The starting design was a 122-residue nanobody directed at a HigA family addiction module antidote protein from Betaproteobacteria, possibly a single domain of it. All structures and binding effects here were computed, and none was measured.

Target sequence: MRHPGTILREDVLPALDISPAEFAVRMGVSPQSVTDLLLEKCALSPEMALHIAAFLKTSPESWLNMQADMDRWSAT

Starting nanobody: QVQLVETGGGLVQAGGSLRLSCAASGNTFGIFIMGWYRQAPGKQRELVAAIDSLGYTKYADSVQGRFTISRDNAKNAVYLQMNSLTPEDTAVYFCNAIRINLGSPSPVEYYWGQGTQVTVSS

Here is the predicted structure of the unmutated complex.
Amino acid sequence: MRHPGTILREDVLPALDISPAEFAVRMGVSPQSVTDLLLEKCALSPEMALHIAAFLKTSPESWLNMQADMDRWSAT
Amino acid sequence: QVQLVETGGGLVQAGGSLRLSCAASGNTFGIFIMGWYRQAPGKQRELVAAIDSLGYTKYADSVQGRFTISRDNAKNAVYLQMNSLTPEDTAVYFCNAIRINLGSPSPVEYYWGQGTQVTVSS
């Protein structure tokens, strides 16, 4: 089970070949919000899931379901 | 599974133009980069141009200013307009798509077309 931030940091950003700061600019979000997510310091919010899903052409639900699974693991 | 179909290759005289097209079909949900690579005989495959879902483009130095990548979101298609062609542009051109699949342990997937030959005669 992988954190959404891990997938973005380890798989998505290398494929794009861009910095976290540039990723934030493209999505129109703060660089700190991206950094916190990539370092797994926060949960994926519904708002951030919408931005990510729009960029990657996925459903926001796919990302939120992944976060919910992570939360279940962490809470136990 | 994603299938990529390239069209538009062929023989052209130096200084001429060609337009390559590539359409994606199958499980196209999650494609966030499409682009073109080329491979000349005895050489490694190299990036020519790429475009992401937001329209940001990237070009090899050797084609900058002569080639233009564009996309049609409704068709999941990308195009490469190649102008001012020289014999050094002779290669097999491959369409590429990069897709995210969150259900996979390796979630970023690379797909390739079979290639279309571009030959530029002097």

Numbering runs sequentially along each chain, without an antibody scheme. In CDR1, the nanobody's Phe32 rested on target Ala15, Leu16 and Leu56, while Phe29 lay along the target's Lys57 loop. In CDR2, Asp52 and Lys58 formed salt bridges with target Arg26 and Asp17, respectively. In CDR3, Ile100, Leu102, Pro107 and Val108 covered a largely hydrophobic, helical surface including target Ile7, Val12, Trp63 and Met66.

Every mutation below was made in the nanobody, on the best design so far, called the incumbent.

## Variant 1

The variant combining Phe29Trp, Phe32Asp and Leu102Val was predicted to lower affinity. It could not be placed reliably, so its contacts were unknown. Charge on the greasy patch beneath Phe32 may have been costly, but the three mutations were not separated.

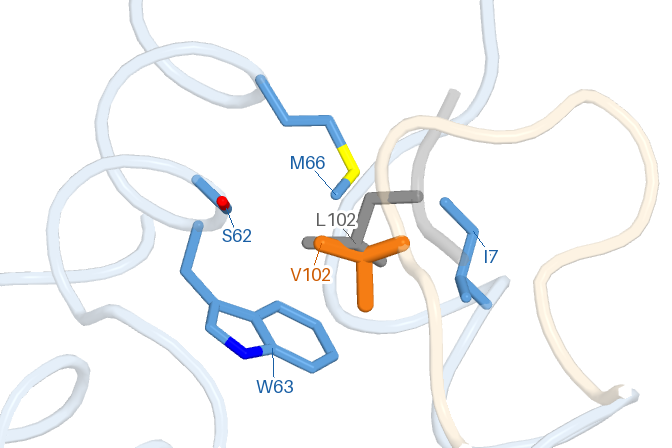
Leu102Val beside target Ile7, Ser62, Trp63 and Met66, with the old side chain gray, the new one orange and target residues blue. Dashes in these pictures mark polar contacts in a single prediction; the text goes by what most predictions agree on, which may be fewer bonds.

## Variant 2

The predicted effect of Leu102Gly was weaker binding, again without a dependable pose. Leucine had nestled against target Ile7, Ser62, Trp63 and Met66. Glycine has no side chain to cover that surface and may also have loosened CDR3.

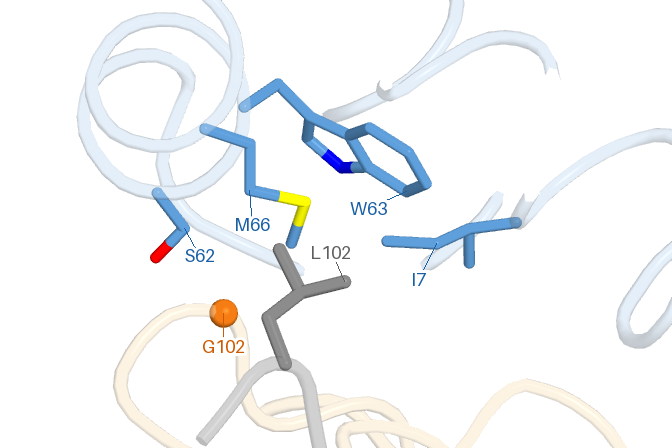
Leu102Gly with target Ile7, Ser62, Trp63 and Met66.

## Variant 3

For Leu54Gly, predicted affinity rose, making this the incumbent. In CDR2, leucine had leaned on target Arg26 and Phe55, whereas glycine only grazed Arg26, and nanobody Val108 lost target Asp11. Lost contacts do not explain a gain, though glycine may have eased the loop's turn.

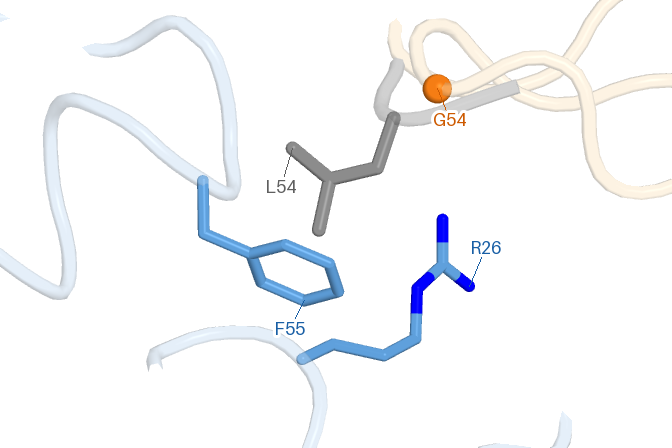
Leu54Gly with target Arg26 and Phe55.

## Variant 4

Together, Phe29Leu, Phe32Ile and Pro107Leu were predicted to lower affinity sharply, and no trustworthy pose emerged. In the incumbent, Phe32 spanned target Leu16, Ile18, Phe55 and Leu56, and Pro107 met Ile7 and Asp11. All replacements were hydrophobic, suggesting that shape mattered too.

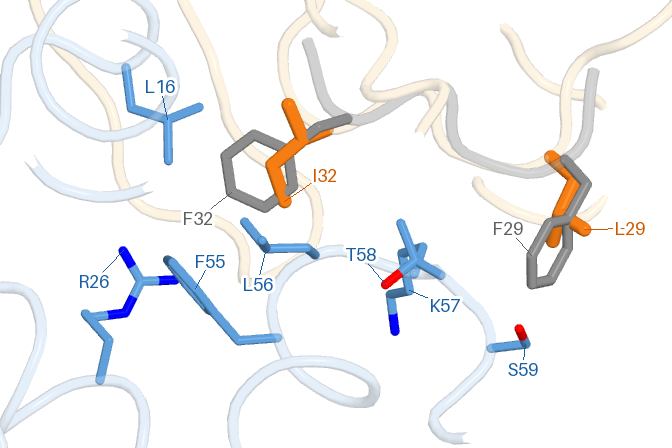
Phe32Ile and Phe29Leu with target Leu16, Phe55, Leu56 and Lys57.

## Variant 5

The expected effect of Tyr56Arg was much weaker binding, with the pose left uncertain. The CDR2 tyrosine had lain against target Arg26. An aromatic ring suits that positive side chain, whereas another arginine could repel it.

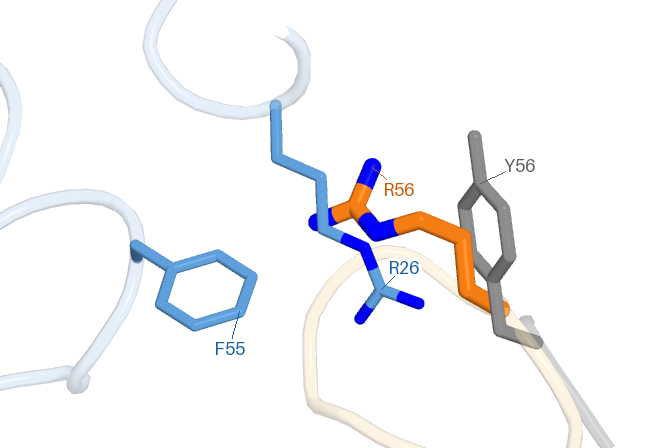
Tyr56Arg with target Arg26 and Phe55.

## Variant 6

With Asp52Tyr, Lys58Gly and Pro105Asp, predicted affinity fell steeply, and no reliable placement was found. Pro105 had only brushed target Arg2, so removing the salt bridges to target Arg26 and Asp17 was the more plausible cause, although no mutation was tested alone.

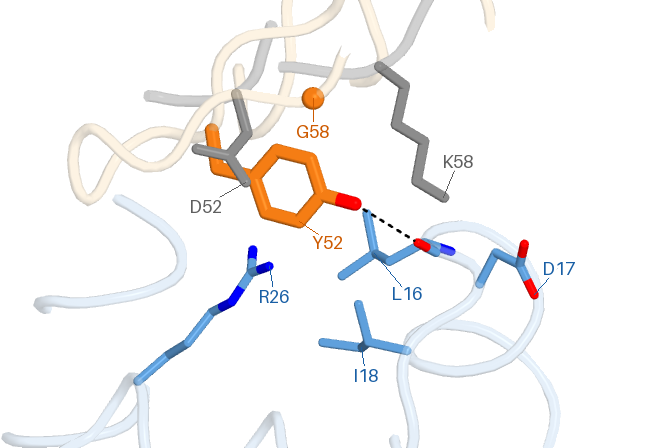
Asp52Tyr and Lys58Gly with target Asp17 and Arg26.

## Variant 7

Tyr56Pro was predicted to lower affinity greatly. Proline still touched target Arg26, so contacts alone did not explain the loss. Like arginine at this position, it lacked an aromatic ring, and it may also have distorted CDR2.

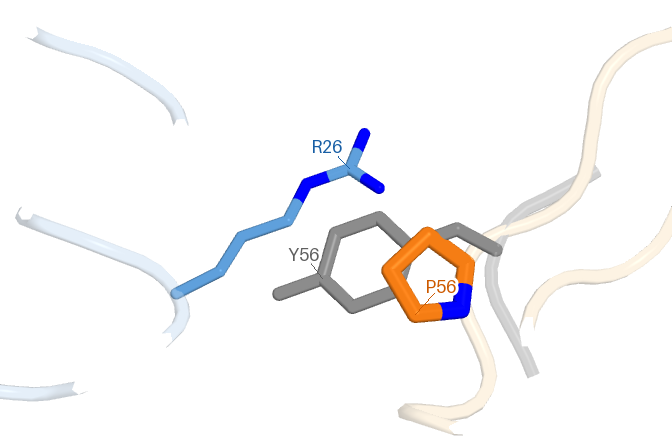
Tyr56Pro with target Arg26.

## Variant 8

The modelled effect of Phe32Asn, Gly54Leu and Ile98Leu was weaker binding. The restored Leu54 regained target Arg26 and Phe55, and Leu98 in CDR3 settled onto Ala15 and Leu16. Asn32 kept target Leu16 and hydrogen-bonded to the Phe55 backbone, but left Ile18 and Leu56, a loss that may have outweighed the additions.

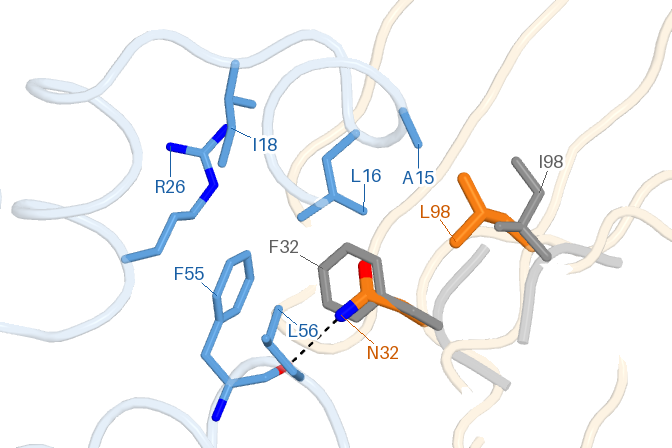
Phe32Asn and Ile98Leu with target Ala15, Leu16, Ile18, Phe55 and Leu56.

## Variant 9

For Tyr110Val, predicted affinity fell. This CDR3 tyrosine had only skimmed target Ala15. Valine made no lasting contact, and nanobody Pro107 slipped off target Ile7, so the ring may have helped position the loop.

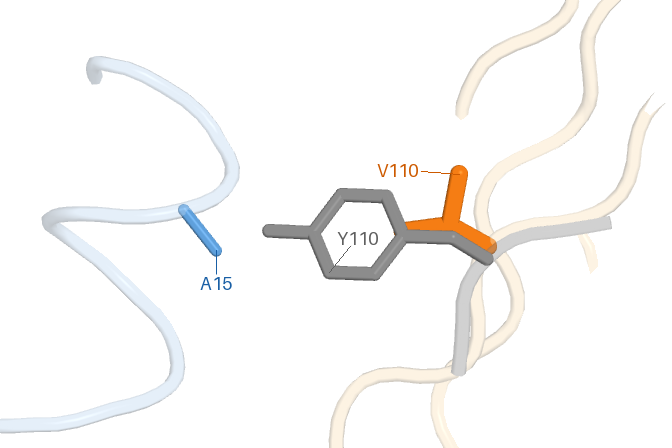
Tyr110Val with target Ala15.

## Variant 10

Phe32Asn, now alone, was predicted to lower affinity. Asparagine stayed on target Leu16 and hydrogen-bonded to the backbone of Phe55 and Leu56. Those bonds apparently could not replace the ring's broad hydrophobic coverage.

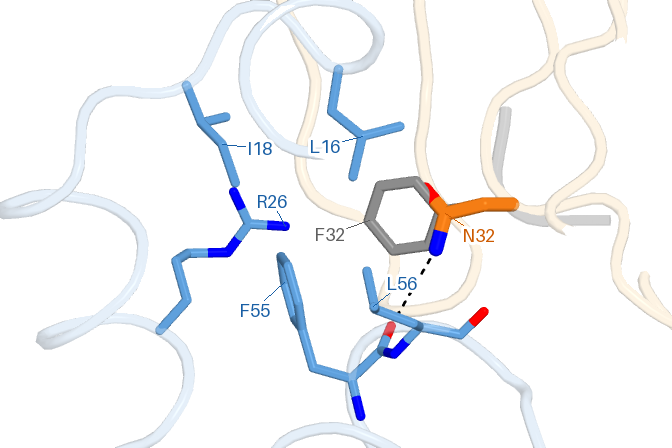
Phe32Asn with target Leu16, Ile18, Phe55 and Leu56.

## Variant 11

The predicted effect of Phe32Leu was far weaker binding. Leucine held target Leu16 and Leu56 but missed Ile18 and Phe55, and nanobody Gly30 lost its backbone hydrogen bond to target Lys57. It seemed too small for the patch, and lacked asparagine's compensating hydrogen bonds.

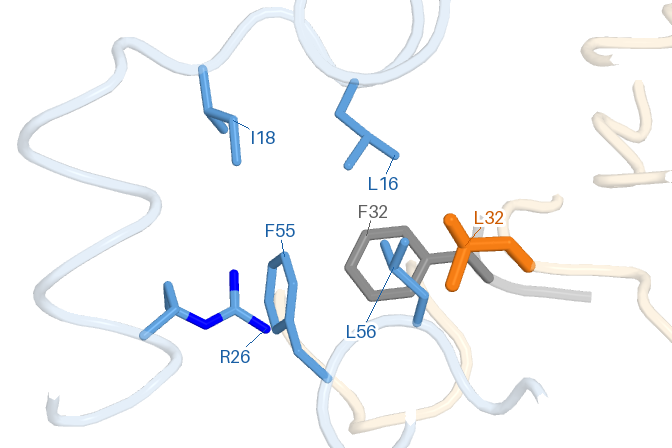
Phe32Leu with target Leu16, Ile18, Phe55 and Leu56.

## Variant 12

For Ile33Thr, predicted affinity rose, and the variant became the incumbent. Isoleucine had pressed on target Leu16 from CDR1. The smaller threonine scarcely reached it, while nanobody Ile98 now packed there, suggesting that the change made room for CDR3.

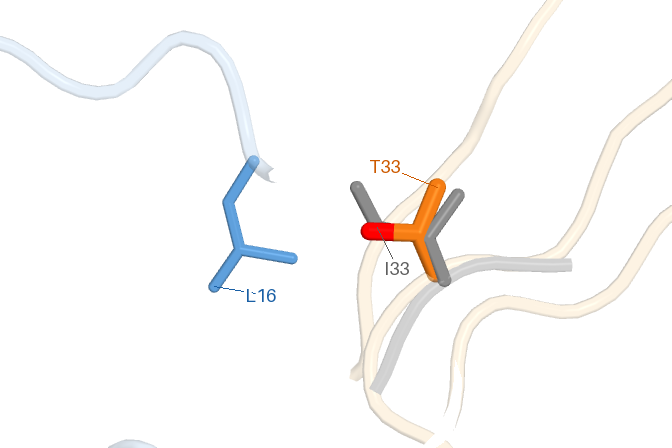
Ile33Thr with target Leu16.

## Variant 13

Ile98Lys was predicted to leave affinity about level and was not kept. Lysine's hydrocarbon stem can mimic a hydrophobic residue, and it retained target Leu16 while adding a hydrogen bond to the Ala15 backbone. Losses elsewhere, including nanobody Phe29's contact with target Lys57, may have offset this.

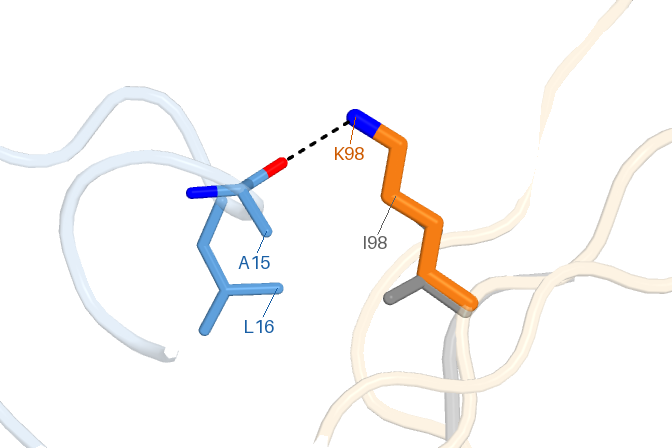
Ile98Lys with target Ala15 and Leu16.

## Variant 14

The expected effect of Phe29Thr, Ile98Lys and Pro107Lys was stronger binding, and all three entered the incumbent. Thr29 gave up target Lys57 and Thr58, while Lys98 again engaged Ala15 and Leu16. Lys107 kept target Ile7 and Asp11 and added Val12, despite approaching the like-charged Arg2. A better-seated CDR3 may have helped, but no single mutation could be credited.

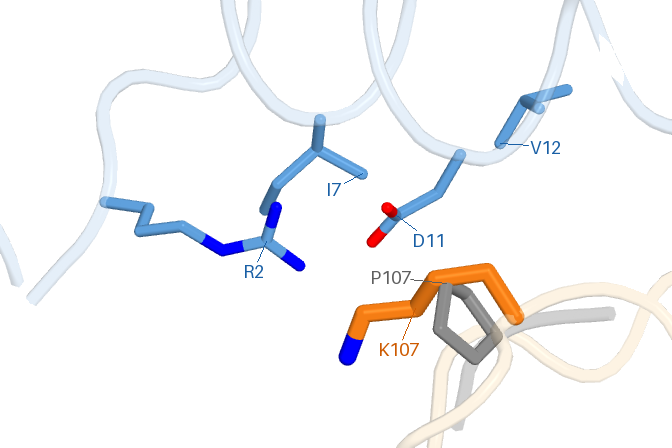
Pro107Lys with target Arg2, Ile7, Asp11 and Val12.

## Variant 15

For Phe32Leu on this incumbent, predicted affinity fell sharply. Leucine gained target Val12 but again missed Ile18 and Phe55. The pose shifted, and nanobody Lys98 and Ile100 left target Leu16, suggesting that the ring helped seat the whole interface.

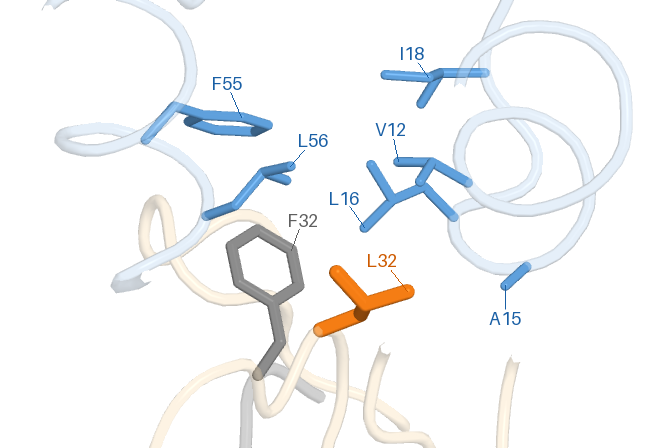
Phe32Leu with target Val12, Leu16, Ile18, Phe55 and Leu56.

## Variant 16

Leu102Phe was predicted to lower affinity greatly. The ring kept target Thr58, Trp63 and Met66 and added Ser62, but nanobody Lys107 lost target Ile7 and Val12, and Val108 also lost Val12. Extra bulk probably displaced the rest of CDR3.

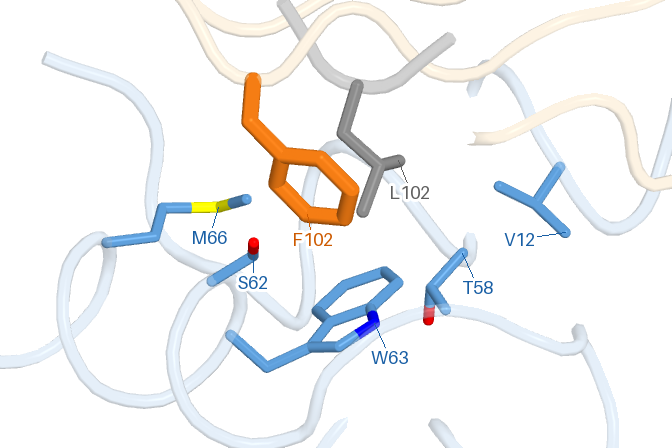
Leu102Phe with target Val12, Thr58, Ser62, Trp63 and Met66.

## Variant 17

The computed effect of Phe32Thr was much weaker binding. Of the ring's target partners, threonine retained only Leu56, and nanobody Lys58 lost its hydrogen bond to the target's Asp17 backbone. New hydrogen bonds from nanobody Gly30 and Ser53 apparently did not compensate.

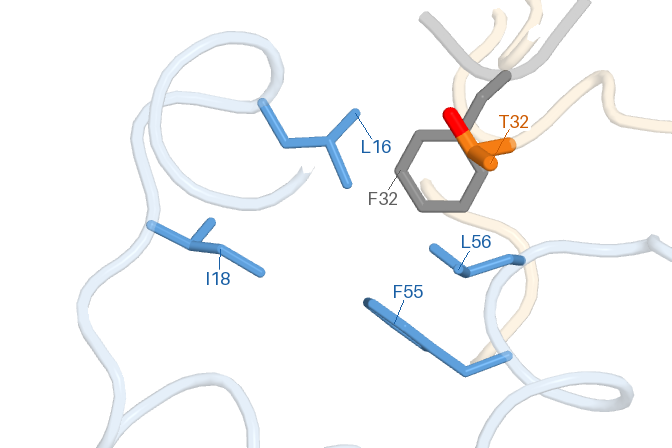
Phe32Thr with target Leu16, Ile18, Phe55 and Leu56.

## Variant 18

For the reversion Lys98Ile, predicted affinity fell steeply. Isoleucine kept target Leu16 but could not preserve the hydrogen bond to Ala15, and nanobody Lys107 left target Ile7. Since Ile98Lys alone had been neutral, lysine's value seemed to depend on Thr29, Lys107 or both.

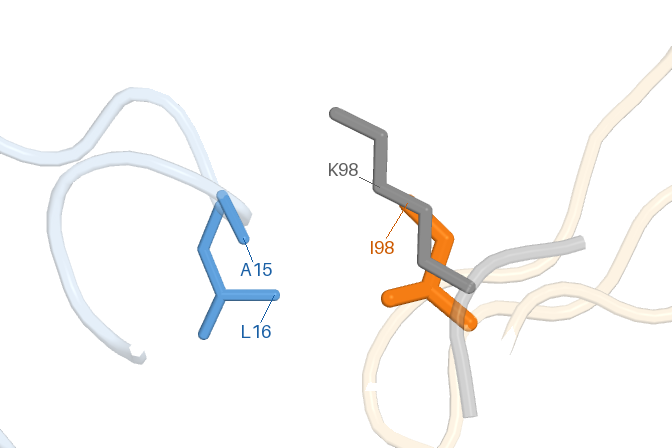
Lys98Ile with target Ala15 and Leu16.

## The final design

Variant 14 was the best overall, carrying Phe29Thr, Ile33Thr, Leu54Gly, Ile98Lys and Pro107Lys. Its interface was modelled with confidence, and its predicted binding was far better than the starting design's.

Final nanobody: QVQLVETGGGLVQAGGSLRLSCAASGNTTGIFTMGWYRQAPGKQRELVAAIDSGGYTKYADSVQGRFTISRDNAKNAVYLQMNSLTPEDTAVYFCNAKRINLGSPSKVEYYWGQGTQVTVSS

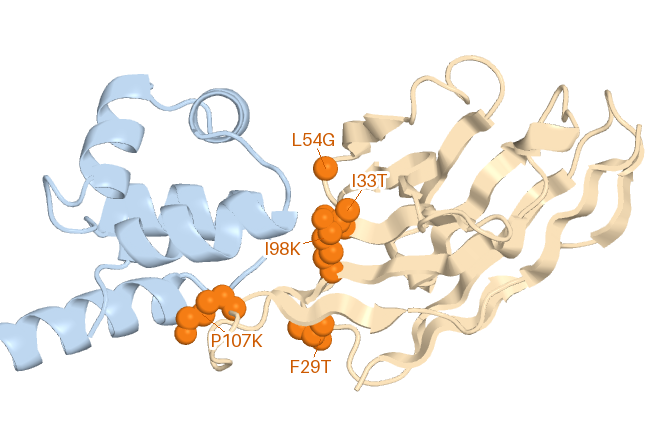
The final complex, with the target pale blue, the nanobody pale orange and side chains differing from the start as orange spheres.

## What this target wanted

The predictions favored Phe32 across the target's Leu16, Ile18, Phe55 and Leu56 patch, and a medium hydrophobic residue, Leu102, against target Trp63 and Met66. They favored aromatic Tyr56 beside target Arg26 and, less certainly, keeping the salt bridges from Asp52 to Arg26 and Lys58 to Asp17.

Around target Ala15 and Leu16, the preferred arrangement used Tyr110 and a long, hydrogen-bonding Lys98, the latter in company with Thr29 and Lys107. Nanobody Ile100 and Val108 added hydrophobic cover but were never varied. Smaller residues were favored at nanobody positions 33 and 54, even though they touched the target less.

The predictions argued against shrinking Phe32 or Tyr110, putting arginine or proline at position 56, and using either glycine or a bulky ring at position 102.